The target is a DUF4258 domain-containing protein from Burkholderiaceae, possibly one domain of a longer chain. The site lies across helical and strand segments near its N-terminus, and the binder is a nanobody.

Target sequence: MTTNRDWEALIHKIAQGGGRVEFTDHAWKQMDARDISSSMAMDTLRNGRIIRPPQVNDATGETKCRMEHYCAGEEVRVVVAVTGTGANTAVVITAFTTSE

Starting nanobody: EVQLVESGGGLVQAGGSLGLSCSASGLTSSIIFMGWYRQAPGKQREFVARIFRDGDTKYADTVKGRFTISRDNAKNTVYLQMNSLKPEDTAVYYCSSGDRWGDPYWGQGTLVTVSS

Predicted structure:
Amino acid sequence: MTTNRDWEALIHKIAQGGGRVEFTDHAWKQMDARDISSSMAMDTLRNGRIIRPPQVNDATGETKCRMEHYCAGEEVRVVVAVTGTGANTAVVITAFTTSE
Amino acid sequence: EVQLVESGGGLVQAGGSLGLSCSASGLTSSIIFMGWYRQAPGKQREFVARIFRDGDTKYADTVKGRFTISRDNAKNTVYLQMNSLKPEDTAVYYCSSGDRWGDPYWGQGTLVTVSS
Repeated sequence: MTTNRDWEALIHKIAQGGGRVEFTDHAWKQMDARDISSSMAMDTLRNGRIIRPPQVNDATGETKCRMEHYCAGEEVRVVVAVTGTGANTAVVITAFTTSE
Repeated sequence: EVQLVESGGGLVQAGGSLGLSCSASGLTSSIIFMGWYRQAPGKQREFVARIFRDGDTKYADTVKGRFTISRDNAKNTVYLQMNSLKPEDTAVYYCSSGDRWGDPYWGQGTLVTVSS
């Protein structure tokens, strides 16, 4: 059974150099609109926690994880997708702060 | 790796126009947006304009209606057309980009001086 800690450890490993993090065009536009830097997003992936259960999409094999981290005076949240527990790529879908 | 090279800076009278260009080379297929920042003496670097690879644009309020950003997809080059220039537009203009891995890239800067 894959727990929040298992997904969290996977995301941490990928973001800390054990894999590759990619940003979609949508993610960049959302971050730009919300004044969230790629550095803030990467800090959240490297050091953040998964509080809400990840959402598994059985049709695509994609799992969406919401990483949360206090960064630069804000609670930053990053939604990232991976394709199973063996993934070595994490794709940032969007990011936002606590007020959202 | 991406390298950005600016050109087109110079001296211009208030009310005049000037065009800047920025050419990208290297791993350019990874670029998601390119744009411009500027820094006047004694001030923080500030956003000017940005164009995404799908063509969407964004401008700072201080330049809207006067500046136009555009791109030539075939040449990996972005342009900043600056019209109705004011002495307050005097700054070093930096080309910038962000790629799909979150890496920022910056050019060396080109000086624009607007005389009254």

Numbering runs sequentially along each chain, without an antibody scheme. The site comprises target strand residues Arg20 to Phe23, loop residue Thr24, and helical residues Asp25, Trp28, Lys29, Asp32 and Ser38. All structures and effects are computed, and none is measured in a laboratory. Each mutant is made from, and compared with, the best design so far.

## Mutant 1

Ile32Glu alters a CDR1 residue that lies against target Asp25 and Trp28. It is predicted to impair binding severely, and no reliable complex emerges. A carboxylate probably sits badly beside an aspartate and an indole ring.

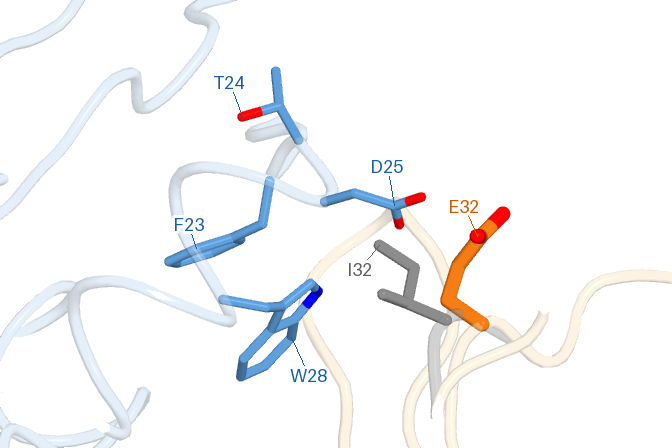
Ile32Glu near target Asp25 and Trp28, with the old side chain gray, the new one orange and target residues blue. Here and below, any dashes link polar atoms that lie close in one sampled model; the discussion ignores those that don't recur across predictions.

## Mutant 2

Asp54Gly removes a CDR2 side chain that forms a salt bridge with target Lys29. The change is predicted to impair binding. The pose becomes uncertain, plausibly through loss of the charge pair or a looser loop.

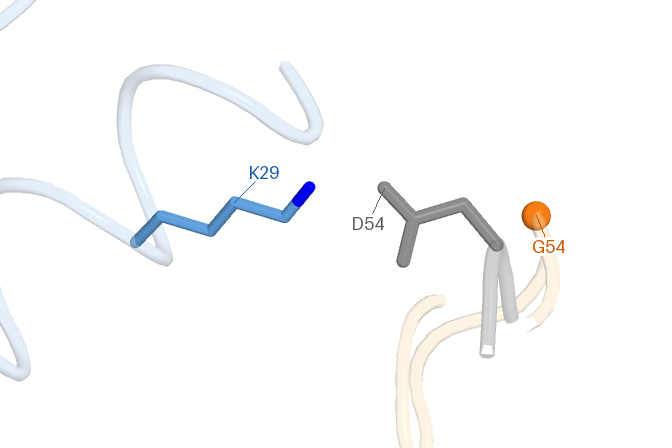
Asp54Gly with target Lys29.

## Mutant 3

Ile32Pro/Phe33Tyr/Phe52Val/Asp99Glu changes residues around target Trp28. Ile32, Phe33 and Phe52 rest against it, and the main chain of Asp99 hydrogen-bonds to it. A large impairment of binding is predicted. With no dependable pose, this mutant alone cannot identify the cause.

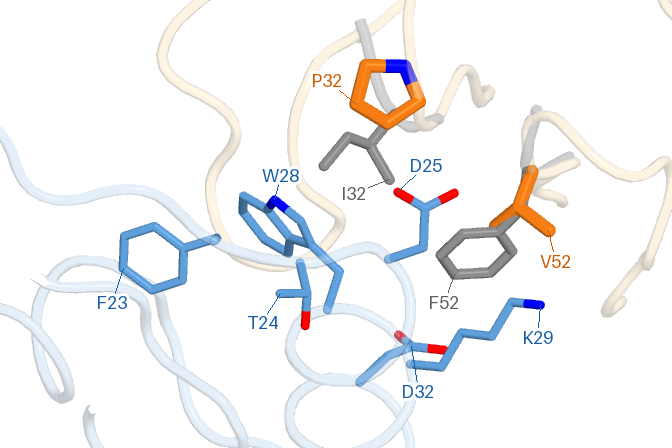
Ile32Pro and Phe52Val, overlaid on the earlier pose, near target Asp25, Trp28 and Lys29.

## Mutant 4

Asp99Glu alone lengthens the CDR3 residue whose backbone bonds to target Trp28. This too is predicted to impair binding greatly, leaving the complex unresolved, and could account for the previous result. Since the charge is unchanged, the longer side chain may disturb the loop's shape.

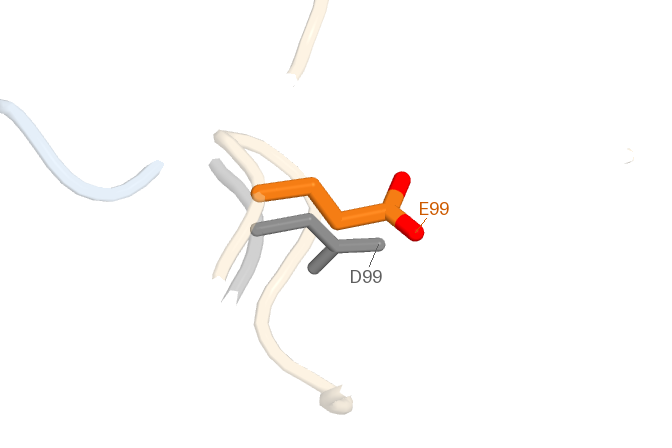
Asp99Glu, with no target residue close enough to draw.

## Mutant 5

In Arg50Ile/Phe52Tyr/Lys58Leu/Arg100Tyr, the original Arg50 and Lys58 form salt bridges with target Asp32, Phe52 covers target Trp28 and Lys29, and Arg100 pairs backbones with target Phe23. The set is predicted to impair binding sharply. No clear pose results, and removing the positive charges around target Asp32 is one likely contributor.

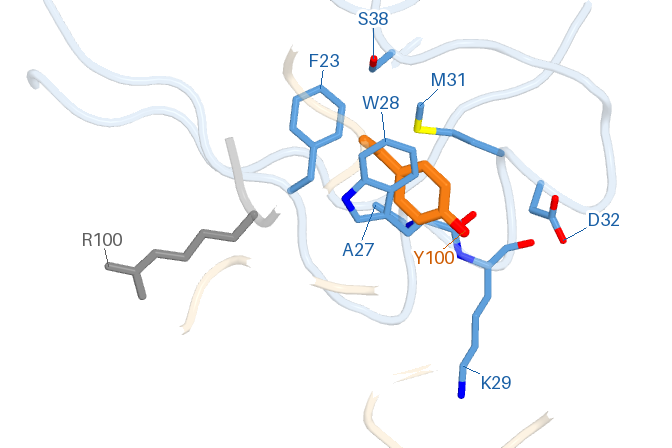
Arg100Tyr, overlaid on the earlier pose, near target Phe23, Trp28 and Met31.

## Mutant 6

Phe52Arg/Arg53Asp/Asp56Phe/Gly98Ala replaces the CDR2 ring on target Trp28 and Lys29, the charged partners of target Asp25 (Arg53) and Lys29 (Asp56), and a glycine grazing Trp28. Binding is predicted to be heavily impaired, with no trustworthy placement. Like charges would face both Asp25 and Lys29, although no substitution is isolated.

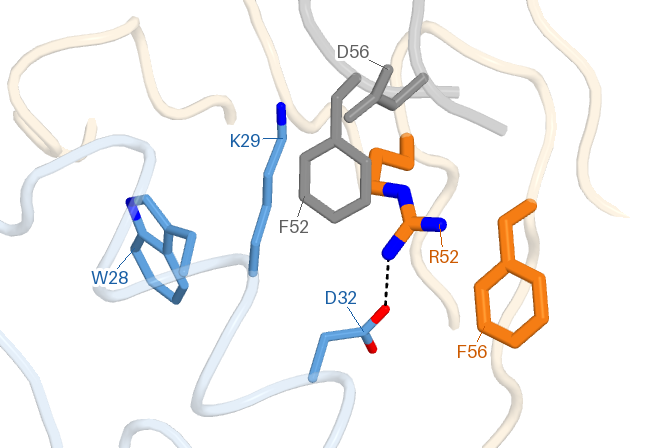
Phe52Arg and Asp56Phe with target Trp28, Lys29 and Asp32.

## Mutant 7

Ile32Arg/Arg50His/Asp54Gln/Asp99Gly alters the binder's Ile32 and Asp99 contacts with target Trp28, plus its salt bridges from Arg50 to target Asp32 and from Asp54 to target Lys29. The combination is predicted to impair binding strongly and yields no credible complex. Lost charge pairing and a more flexible CDR3 may both contribute.

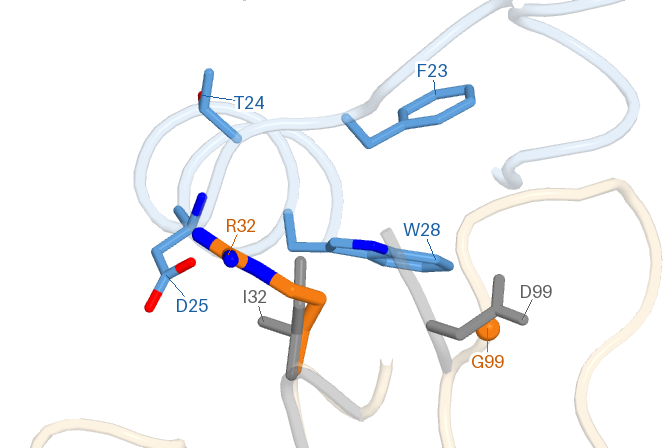
Ile32Arg and Asp99Gly, overlaid on the earlier pose, near target Asp25 and Trp28.

## Mutant 8

Gly98Tyr adds a ring where CDR3 only brushes target Trp28. The prediction is a major impairment of binding, without a settled pose. There may be no room for the ring, or the loop may need glycine's backbone freedom.

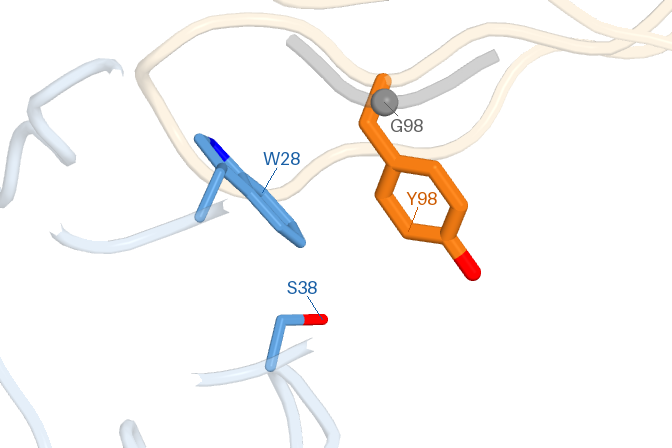
Gly98Tyr with target Trp28 and Ser38.

## Mutant 9

Ile32Tyr/Phe52Trp enlarges binder residues that touch target Asp25 and Trp28, and Trp28 and Lys29, respectively. The pair is predicted to impair binding. Tyr32 additionally reaches target Thr24 and Trp52 reaches target Asp32, while Lys58 and Trp101 also gain contacts. However, Arg53 loses its salt bridge to target Asp25, and Asp56 stops packing against target Lys29. The added bulk may displace CDR2 from these partners.

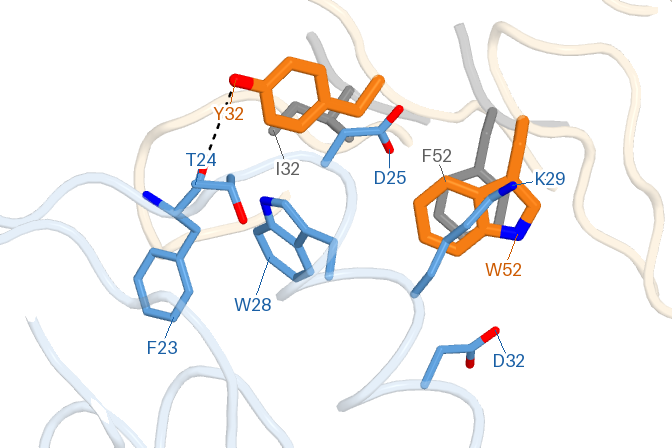
Ile32Tyr and Phe52Trp with target Thr24, Asp25, Trp28, Lys29 and Asp32.

## Mutant 10

Arg50Thr/Arg100Val replaces the arginines that form a salt bridge with target Asp32 and a backbone bond with target Phe23, respectively. It is predicted to impair binding severely, and the pose is indeterminate. Threonine cannot supply the charge pair, and branched valine may also reshape CDR3.

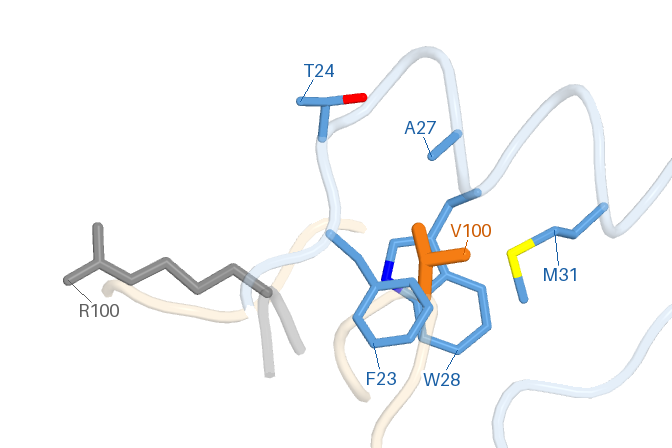
Arg100Val, overlaid on the earlier pose, near target Phe23 and Trp28.

## Mutant 11

Phe33Trp enlarges a CDR1 ring lying against target Trp28. It is predicted to improve binding and is carried forward. Trp33 keeps that contact, while binder Lys58 now packs against target Asp32 and hydrogen-bonds to its backbone. The broader ring probably covers Trp28 better and may settle CDR2 against the helix.

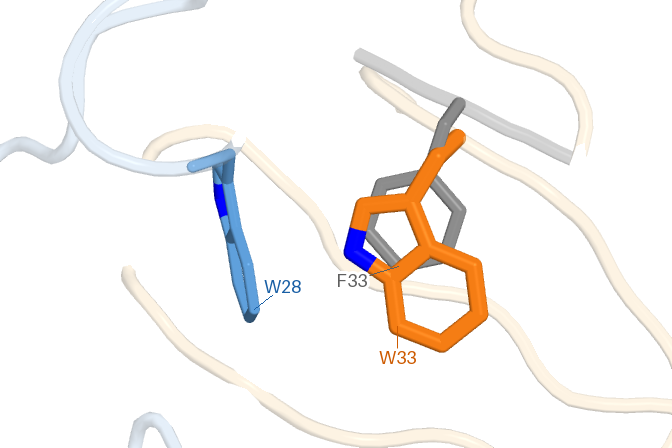
Phe33Trp with target Trp28.

## Mutant 12

Phe52Trp/Arg53Tyr/Asp54Glu/Gly102Ser changes the ring spanning target Trp28, Lys29 and Asp32, the salt bridges to target Asp25 and Lys29, and a CDR3 glycine whose backbone bonds to target Ser38. Predicted binding is greatly impaired, with no reliable pose. As in mutant 9, tryptophan at 52 accompanies loss of the Asp25 salt bridge, but neither is tested alone.

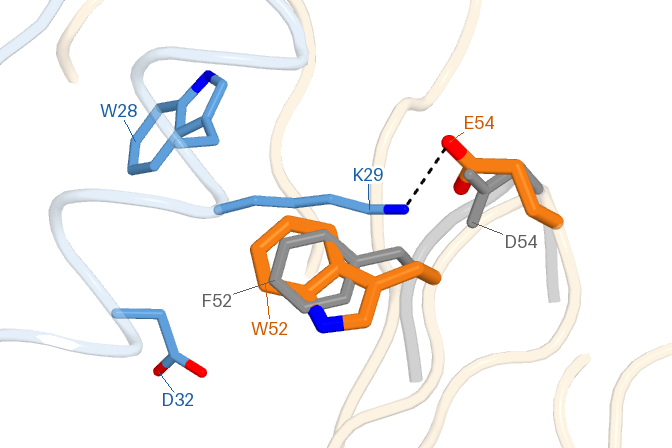
Phe52Trp and Asp54Glu with target Trp28, Lys29 and Asp32.

## Mutant 13

Arg53Met/Asp54Glu/Gly102Asp/Pro104Thr again alters the partners of target Asp25, Lys29 and Ser38, along with a CDR3 proline lacking steady target contact. These substitutions are predicted to impair binding markedly, and the complex is poorly defined. Uncharged residue 53, longer residue 54 and a side chain at 102 are all possible causes.

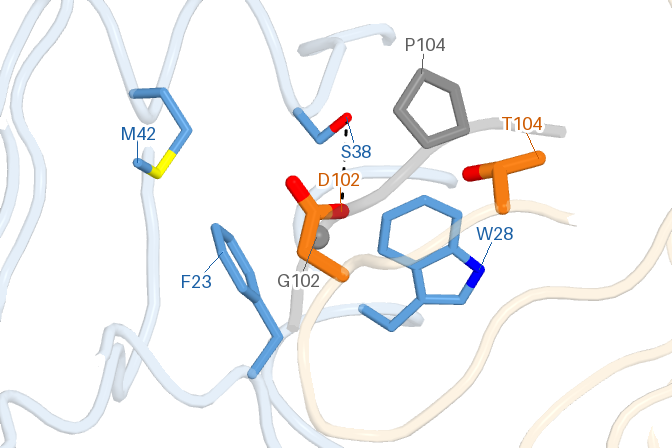
Gly102Asp and Pro104Thr with target Phe23, Trp28, Ser38 and Met42.

## Mutant 14

Phe52Tyr/Lys58Arg/Arg100Lys/Trp101Tyr exchanges residues for chemical relatives. Phe52 spans target Trp28, Lys29 and Asp32, and Lys58 pairs with Asp32. Arg100 touches target Glu22 and Phe23, and Trp101 lies on target Arg20 and Glu22.

The set is predicted to improve binding and becomes the best design so far. Tyr52 adds a hydrogen bond to target Asp32, where Arg58 retains the salt bridge but not the backbone bond. Lys100 keeps the backbone pairing with Phe23 while leaving Glu22, and Tyr101 preserves its predecessor's packing. The Tyr52 hydroxyl is an attractive but unisolated explanation. Mutant 5 also carried it, but lacked the neighboring positive charges.

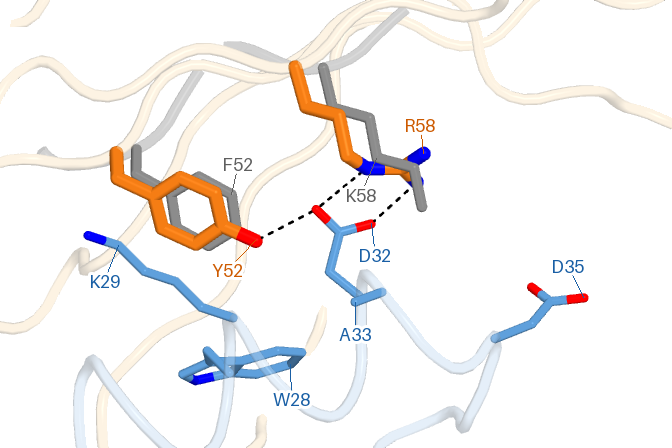
Phe52Tyr and Lys58Arg with target Trp28, Lys29 and Asp32.

## Mutant 15

Asp103Asn/Pro104Val changes the end of CDR3, where Asp103 has no persistent target contact and Pro104 skims target Ser38. An improvement in binding is predicted, and both substitutions are kept. Each new residue lightly touches target Trp28, and Val104 still skims Ser38. Such faint contacts do not explain the gain, which may arise from loop shape or charge.

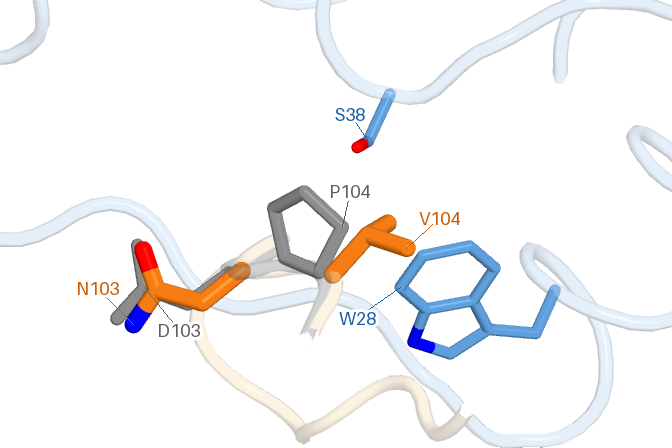
Asp103Asn and Pro104Val with target Trp28 and Ser38.

## Mutant 16

Gly102Tyr replaces the glycine whose backbone bonds to target Ser38. It is predicted to impair binding greatly. Tyr102 packs against target Phe23, Trp28, Met31 and Ser38, and Arg53 and Lys100 gain contacts, but the Ser38 bond disappears. Tyr52 also loses its packing on target Trp28 and its bond to target Asp32, from which Arg50 partly withdraws. The ring probably wedges the interface out of alignment.

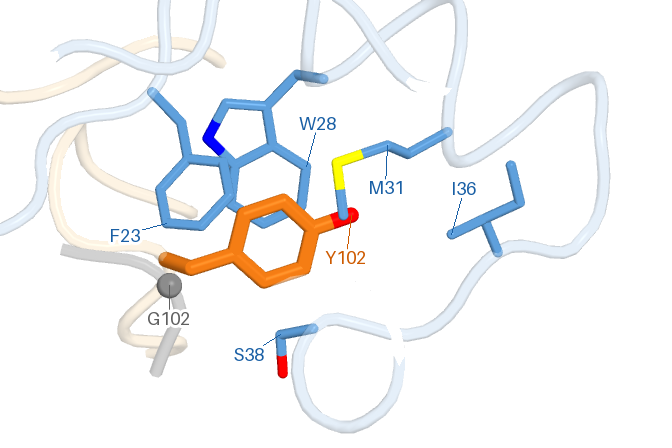
Gly102Tyr with target Phe23, Trp28, Met31, Ile36 and Ser38.

## Mutant 17

Ile32Pro/Asp99Asn changes the CDR1 residue on target Asp25 and Trp28 and the CDR3 residue bonded to Trp28. Predicted binding is essentially unchanged, and the pair is not adopted. Pro32 touches only Trp28, and Asn99 retains the backbone bond. Compact side chains seem tolerated here, suggesting that length matters more than charge at 99.

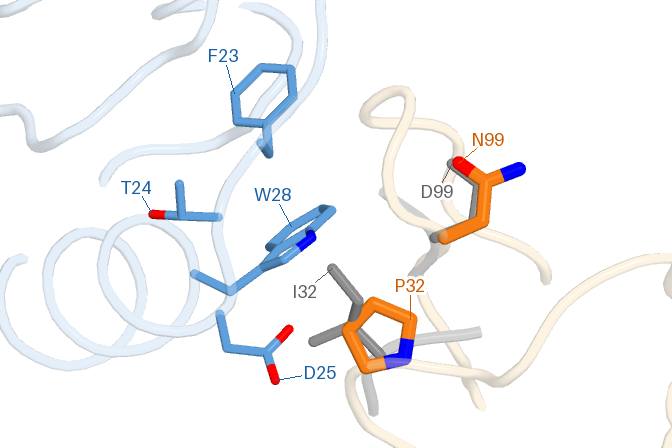
Ile32Pro and Asp99Asn with target Asp25 and Trp28.

## The best design and what the target favors

The overall best is mutant 15, carrying Phe33Trp/Phe52Tyr/Lys58Arg/Arg100Lys/Trp101Tyr/Asp103Asn/Pro104Val. Its interface is modelled confidently, and it is predicted to bind far better than the starting nanobody.

Final nanobody: EVQLVESGGGLVQAGGSLGLSCSASGLTSSIIWMGWYRQAPGKQREFVARIYRDGDTRYADTVKGRFTISRDNAKNTVYLQMNSLKPEDTAVYYCSSGDKYGNVYWGQGTLVTVSS

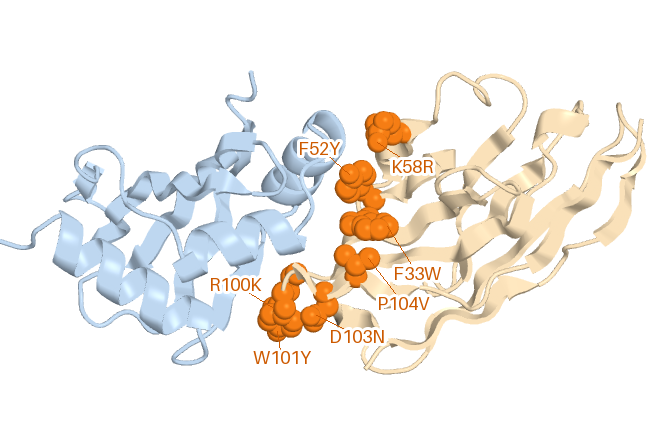
The final complex, with the target pale blue, the binder pale orange and side chains that differ from the start as orange spheres.

The predictions favor enclosing target Trp28 with a compact nonpolar residue at binder position 32, tryptophan at 33 and tyrosine at 52. Around this core, they favor complementary charges in CDR2: Arg50 and Arg58 for target Asp32, Arg53 for target Asp25, and Asp54 and Asp56 for target Lys29. Of these charges, only Asp54 is removed on its own.

In CDR3, the favored arrangement preserves backbone bonds from a short residue at 99 to target Trp28, from basic residue 100 to target Phe23, and from Gly102 to target Ser38. An aromatic at 101 covers target Arg20 and Glu22, and Asn103 with Val104 is preferred as a pair.

The predictions disfavor glutamate at binder positions 32 and 99, bulk at Gly98 and Gly102, enlarging 32 and 52 together, and stripping CDR2 of its charges. Extra contacts appear to be of little use when they displace the existing polar ones.